# Reading a minibinder's interface with MurF, swap by swap

The target, from the gammaproteobacterial enzyme UDP-N-acetylmuramoylalanyl-D-glutamyl-2,6-diaminopimelate--D-alanyl-D-alanine ligase (MurF): MISVTLSKIADVLGAEHRGADLTLDTVITDTRKVTPGCLFVALKGERFDAHDFADKAKANGAGALLVSRPLDIDLPQVIVKDTRQAFGQLAAWVRMQVPARWWR

The starting design, a 76-residue minibinder: GPEEEARREARAEMERVEREMRRVRRAGDDPQRLLDLVTRFIDLKQYLAEFPGEENERADRIAEAFLEAYADLALR

Modelled complex:
Amino acid sequence: MISVTLSKIADVLGAEHRGADLTLDTVITDTRKVTPGCLFVALKGERFDAHDFADKAKANGAGALLVSRPLDIDLPQVIVKDTRQAFGQLAAWVRMQVPARWWR
Amino acid sequence: GPEEEARREARAEMERVEREMRRVRRAGDDPQRLLDLVTRFIDLKQYLAEFPGEENERADRIAEAFLEAYADLALR
């Protein structure tokens, strides 16, 4: 298990951090599996753009967002060019720290 | 109906993506391709989660395993 601040995540990704800092230990891509204080990563595919569900992620208790564009939602956000690439970069960095299950 | 057909197509595509992920992981020479496939698999999983009765515990385990495989390849 790894705990990391949102500001550290932004540094690792070389990305803009908007809003407050907080410690996160869970990354979630599915709004139905959001846990309190998690980082919600908004992935976009052909059939589904999870940016459209960030309000639901907040309502379910997400503590922060990883997004490819700023959202008008009162949560801290890390903004990247491409959330798929950022998700992979974060996974590789976490793997370097510990082989702990951090993803959902 | 059109909605049920879309679900069947998404499930079939998930199976195709899973097979390709296994092939790419086995080859071990294209981490970017593996990441693209893993995120497409996750997108399909999340799409199907919108329908009643779609339990995805297996899909969750598959996604986690291949994301870890991606991370291992990317660190080499």
């Amino acid at each position: 298990m790894i705990s990391v601040t949102l500001s550290k995540i932004a540094d690792v990704l070389g990305a803009e951090h908007r809003g407050a800092d907080l410690t996160l230990d869970t990354v979630i891509t599915d709004t139905r599996k959001v846990t309190p204080g998690c980082l919600f990563v908004a992935l976009k595919g052909e059939r589904f753009d999870a940016h459209d569900f960030a309000d639901k992620a907040k309502a379910n208790g997400a503590g922060a967002l990883l997004v490819s564009r700023p959202l008008d939602i009162d949560l801290p956000q890390v903004i990247v060019k491409d959330t798929r690439q950022a998700f992979g970069q974060l996974a590789a960095w976490v793997r370097m720290q510990v082989p702990a299950r951090w993803w959902r | 109906g059109p909605e049920e057909e879309a679900r069947r197509e998404a499930r079939a595509e998930m199976e195709r993506v899973e097979r390709e992920m296994r092939r790419v992981r086995r080859a071990g020479d294209d981490p970017q391709r593996l990441l693209d496939l893993v995120t497409r698999f996750i997108d399909l999983k999340q799409y199907l989660a919108e329908f009643p009765g779609e339990e995805n515990e297996r899909a969750d385990r598959i996604a986690e395993a291949f994301l870890e495989a991606y991370a291992d390849l990317a660190l080499r």

The binder met the site with its second and third helices. Helix 2 lay along the target's loop residues T29, D30 and G45 to F48, and reached R84 and Q85. Helix 3 followed the target helix carrying F87, G88, A91, A92, R95 and M96, and also touched R101 and W103 beyond it.

Every structure here was computed, and every verdict rests on predicted interface scores, with no affinity measured. Each step made a swap in the template, meaning the best design so far, and was compared with it.

## The contacts at the target's R84 and R101

The first step was T39D. The binder's T39, on helix 2, had packed against the target's R84 and formed a hydrogen bond with it. The result was a large predicted loss, and the variant had no reliable placement on the target. Aspartate beside arginine looks attractive, but a carboxylate is costly to strip of water, and this closely packed spot may not have repaid that cost.

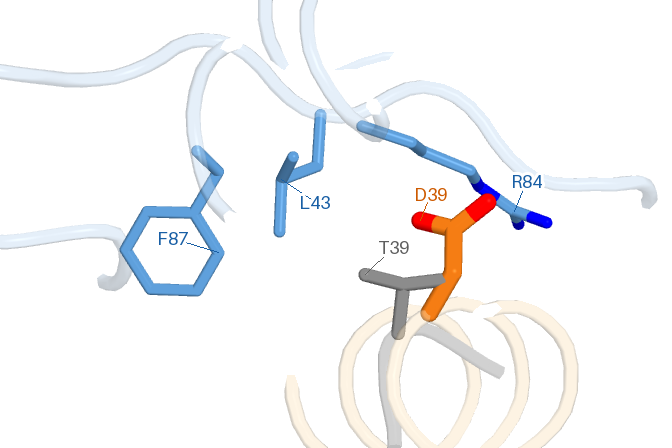
T39D laid onto the template's pose near the target's L43, R84 and F87, with the old side chain gray, the new one orange and target residues blue. Each close-up shows one of several predicted models, with close polar atoms joined by dashes; the text goes by what most predictions agree on, which may be fewer bonds.

On helix 3, E64W replaced a glutamate that had rested on the target's R101 and made a salt bridge to it. The variant scored far below the template, with its position left uncertain. Tryptophan can stack on arginine, but here it probably brought too much bulk while removing a complementary charge.

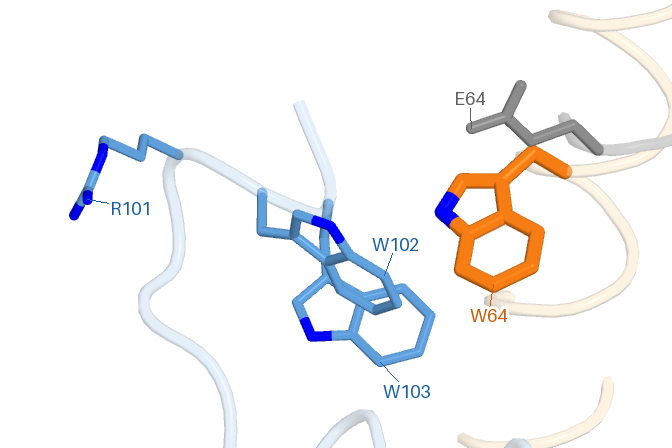
E64W with the target's R101, W102 and W103.

## Helix 2 along the target's loops

The binder's Q46 had hydrogen-bonded to the target's T29, including its backbone, and lay against T29, D30 and F48. With Q46F, the modelled interaction got much weaker, and no convincing complex emerged. A phenyl ring might have suited the target's F48, but it offered nothing to the polar groups of T29 and D30 and may have crowded them.

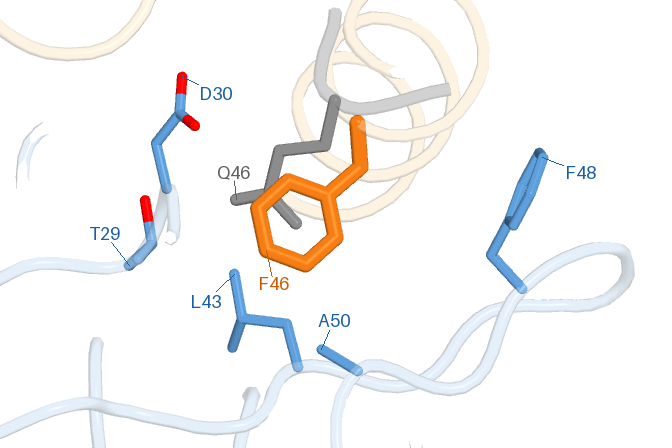
Q46F among the target's T29, D30, L43, F48 and A50.

Next came Y47L, at a binder tyrosine that had leaned on the target's R47 (the shared number is a coincidence). This design ranked lower, and its docking was uncertain. An aromatic face is a good partner for arginine's flat, charged tip, and leucine likely could not reproduce that contact.

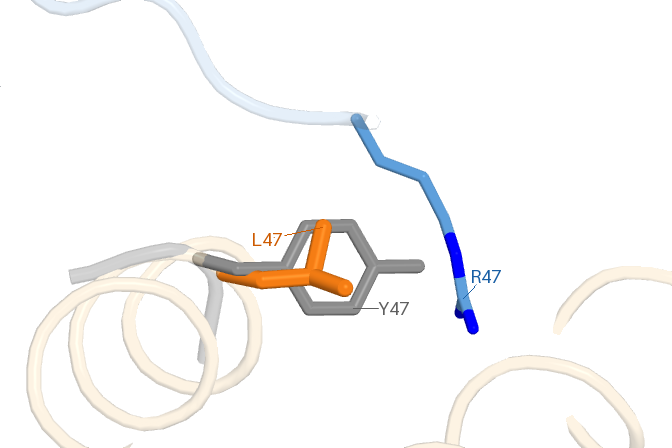
Y47L beside the target's R47.

## Helix 3 at the target's M96 and R101

Near the binder's C-terminus, L75 had sat against the target's A92, R95 and M96. L75F was predicted to bind much worse, and the model could not place it with confidence. Both side chains are hydrophobic, so the likelier problem was shape, with a broad, rigid ring pressed against the target's helix.

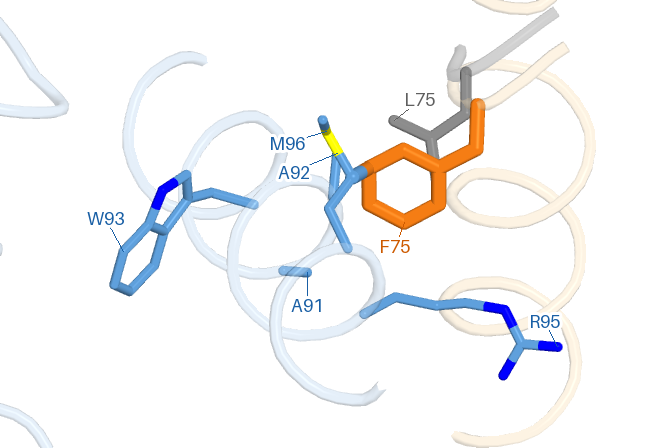
L75F with the target's A91, A92, W93, R95 and M96.

E64R returned to the binder glutamate paired with the target's R101, this time reversing its charge. It ranked far lower and yielded no dependable pose. Repulsion from R101 was a plausible cause. Like tryptophan, arginine is also larger than glutamate, so crowding could have contributed to both results.

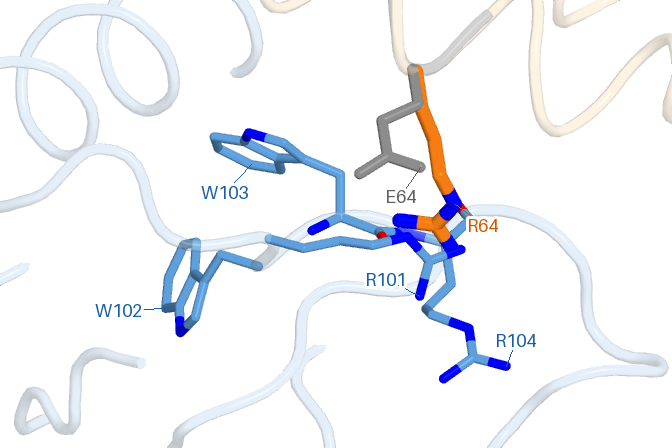
E64R overlaid on the template's pose, with the target's R101, W102, W103 and R104.

## The two ends of helix 2's contact face

Y47R exchanged the binder tyrosine lying on the target's R47 for an arginine. A predicted loss followed, again without a well-defined complex. The swap would have brought like charges together, and it shared with Y47L the removal of the ring, which suggested that the aromatic surface mattered.

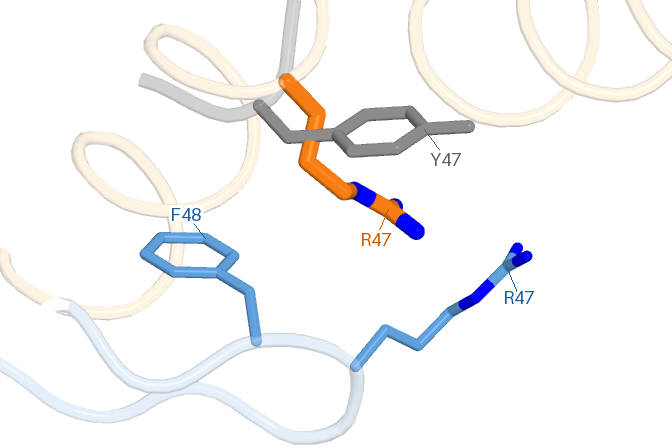
The binder's Y47R next to the target's R47 and F48.

At the other end of this face, the binder's L35 had nestled against the target's Q85 and G88, and the swap was L35F. The modelled interaction became much weaker, leaving the binder's location in doubt. Glycine lets a neighboring side chain come right up to the backbone, and phenylalanine probably did not match a space that leucine had fitted.

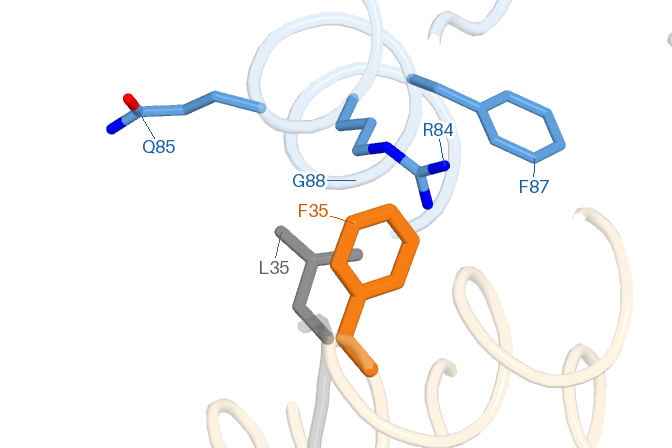
L35F with the target's R84, Q85, F87 and G88.

## The face of the target helix

L75N put a small amide in place of the binder leucine that had touched the target's A92, R95 and M96. It brought a large predicted gain and became the template. N75 still packed against A92 and M96, and it added a hydrogen bond to the backbone of A92. Elsewhere, the binder's E64 lost its salt bridge to the target's R101, so that pairing was evidently not indispensable. The position seemed to suit a compact side chain able to satisfy a backbone polar group, something neither leucine nor phenylalanine could do.

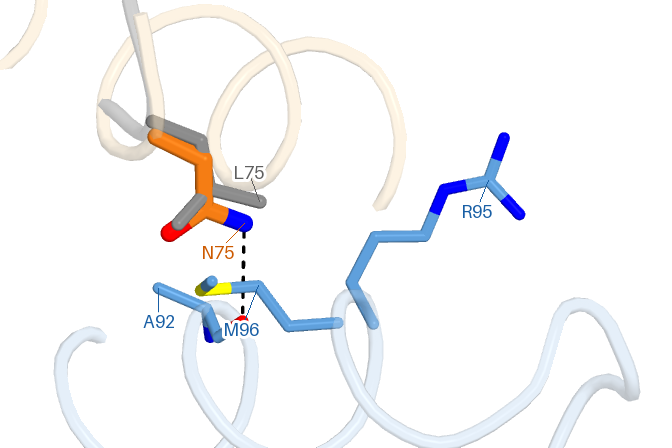
L75N against the target's A92, R95 and M96.

On this new template, Y70K changed a binder tyrosine that had covered the target's G88. The design scored far below the template, and no trustworthy arrangement was found. A flat ring can lie closely over glycine, whereas a flexible lysine probably covered it poorly and added positive charge to an arginine-rich site.

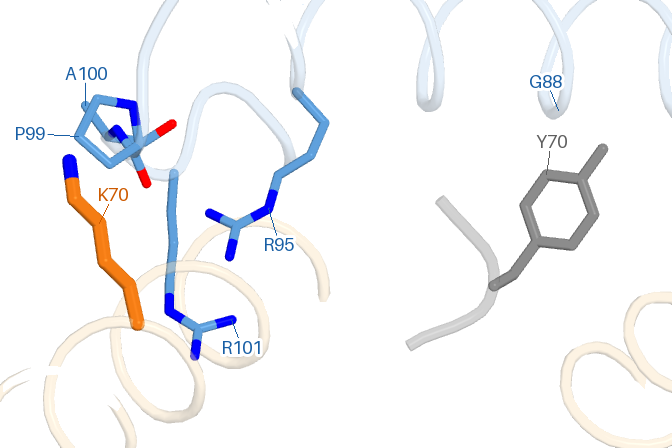
Y70K placed on the template's pose, with the target's G88, R95, P99, A100 and R101.

The binder's A74 had only grazed the target's A92, and A74L enlarged it. The predicted loss was large, with no settled binding position. Light contact need not mean spare room: the alanine may simply have been small enough to let the two helices approach.

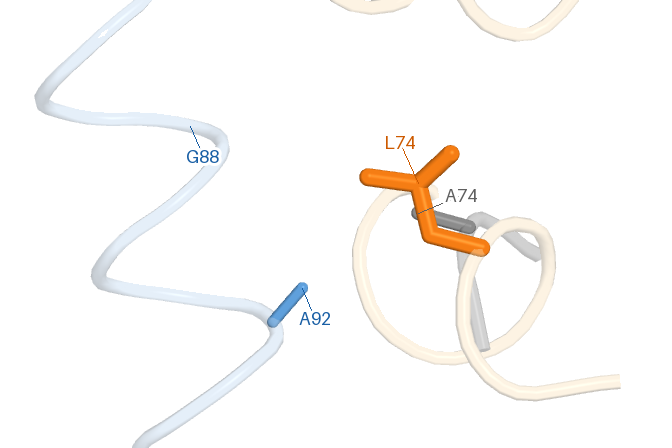
A74L near the target's G88 and A92.

L35I was a subtler change, trading the binder leucine on the target's Q85 and G88 for its isomer. It was predicted to bind far worse and could not be docked convincingly. Isoleucine branches closer to the backbone and is less comfortable in a helix. Taken with L35F, this pointed to a need for leucine's particular shape, beyond hydrophobicity alone.

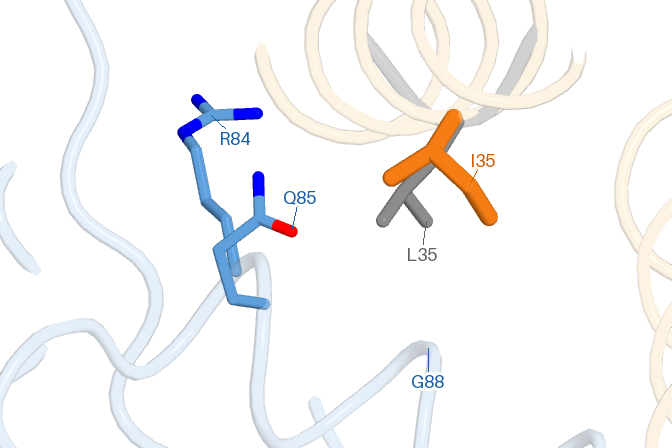
L35I superimposed on the template's pose, with the target's R84, Q85 and G88.

N75Y replaced the binder asparagine that had bonded to the backbone of the target's A92 and contacted A92 and M96. The variant ranked far lower, its pose unresolved. Tyrosine can donate a hydrogen bond too, but its hydroxyl sits at the far end of a ring. As with phenylalanine, that ring was likely too large.

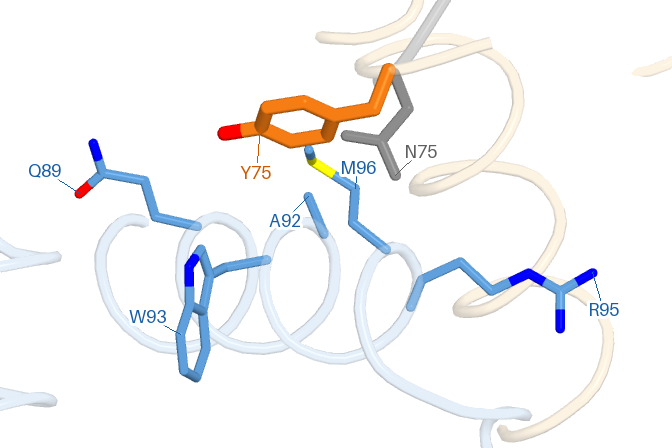
N75Y with the target's Q89, A92, W93, R95 and M96.

## Around the target's F87

T39V revisited the binder threonine that had packed on the target's R84 and hydrogen-bonded to it. The modelled interaction got stronger, and the swap joined L75N in the template. V39 kept the packing against R84 without the hydrogen bond. Valine has nearly threonine's shape, with a methyl in place of the hydroxyl. Set beside T39D, this suggested that the spot preferred a small nonpolar group to a polar partner for the arginine.

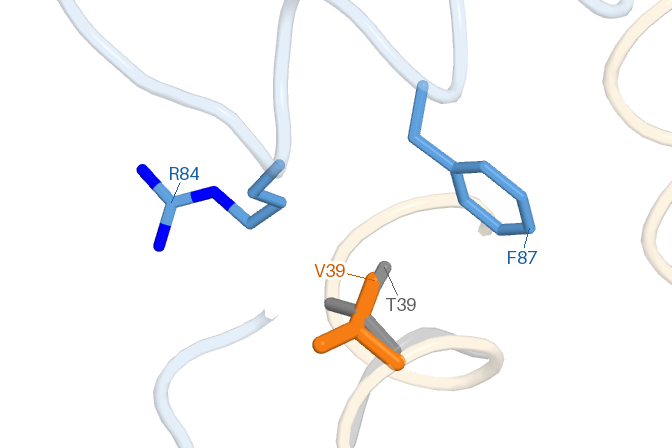
T39V with the target's R84 and F87.

L67V shortened a helix 3 leucine that, in the template, had rested on the target's F87 and A91. It scored above the template and was carried forward. V67 contacted F87 and W103, and the changes extended to helix 2. The binder's D43 gained packing on the target's R47 and a hydrogen bond to the backbone of F48. The binder's K45 moved away from the like-charged target K33 and formed a salt bridge with the target's D30. In exchange, the binder's R40 lost its salt bridge to the target's E46, and I42 lost contact with the target's F87. The smaller side chain may have let the whole binder settle differently.

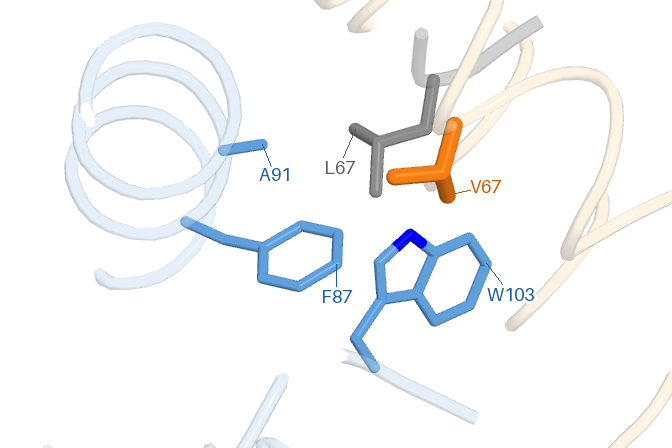
L67V among the target's F87, A91 and W103.

## The outer side of helix 3

A65E introduced a charge at a binder alanine with no consistent target contact. The design ranked far lower, and the template was kept. E65 made no steady contact either. The binder's Q46 gained a hydrogen bond to the target's T29, but D43 lost its bond to the target's F48 backbone, and the binder's E50 came away from the target's F48 and F53. The contacts did not explain how the swap caused these distant shifts.

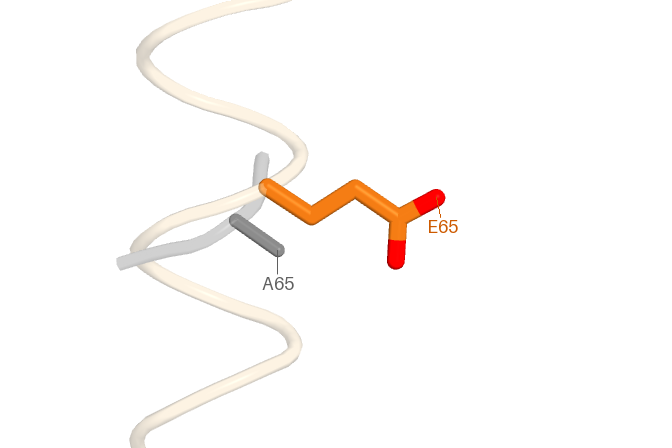
A65E, with no target residue close enough to be drawn.

## What this target wants from a binder

The best design carried T39V/L67V/L75N, ranked far above the starting design and had a confidently predicted interface.

Its sequence: GPEEEARREARAEMERVEREMRRVRRAGDDPQRLLDLVVRFIDLKQYLAEFPGEENERADRIAEAFVEAYADLANR

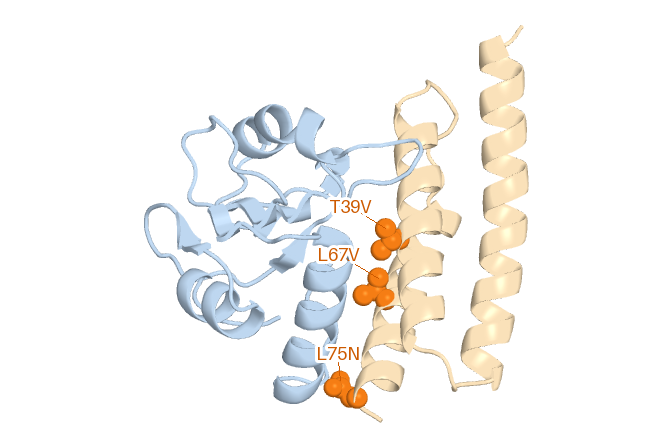
The final complex, with the target pale blue, the binder pale orange and the side chains that differ from the start shown as orange spheres.

Along the target helix from R84 to M96, the predictions favored compact, closely fitted binder side chains: leucine at 35, valine at 39 and 67, alanine at 74, and asparagine at 75 to reach the backbone of the target's A92. They favored keeping the binder's Y70 over the target's G88 and Y47 on the target's R47, along with the polar Q46 beside the target's D30 and F48.

Acidic binder residues met the target's positive charges in the final model: D36 with R84, D60 with R32 and K33, E64 with R101, and E68 and D72 with R95. The binder's D43 also hydrogen-bonded to the target's backbone from E46 to F48. Of these positions only 64 was varied, and glutamate was preferred there.

The predictions argued against new aromatic rings at binder positions 35, 46, 64 and 75, isoleucine at 35, extra bulk at 74, and positive charge at 47, 64 or 70. Added acid was disfavored at 39 and 65, even on this arginine-rich target. Overall, they favored a close fit of modest side chains, with tyrosines and complementary charges kept where they already had partners.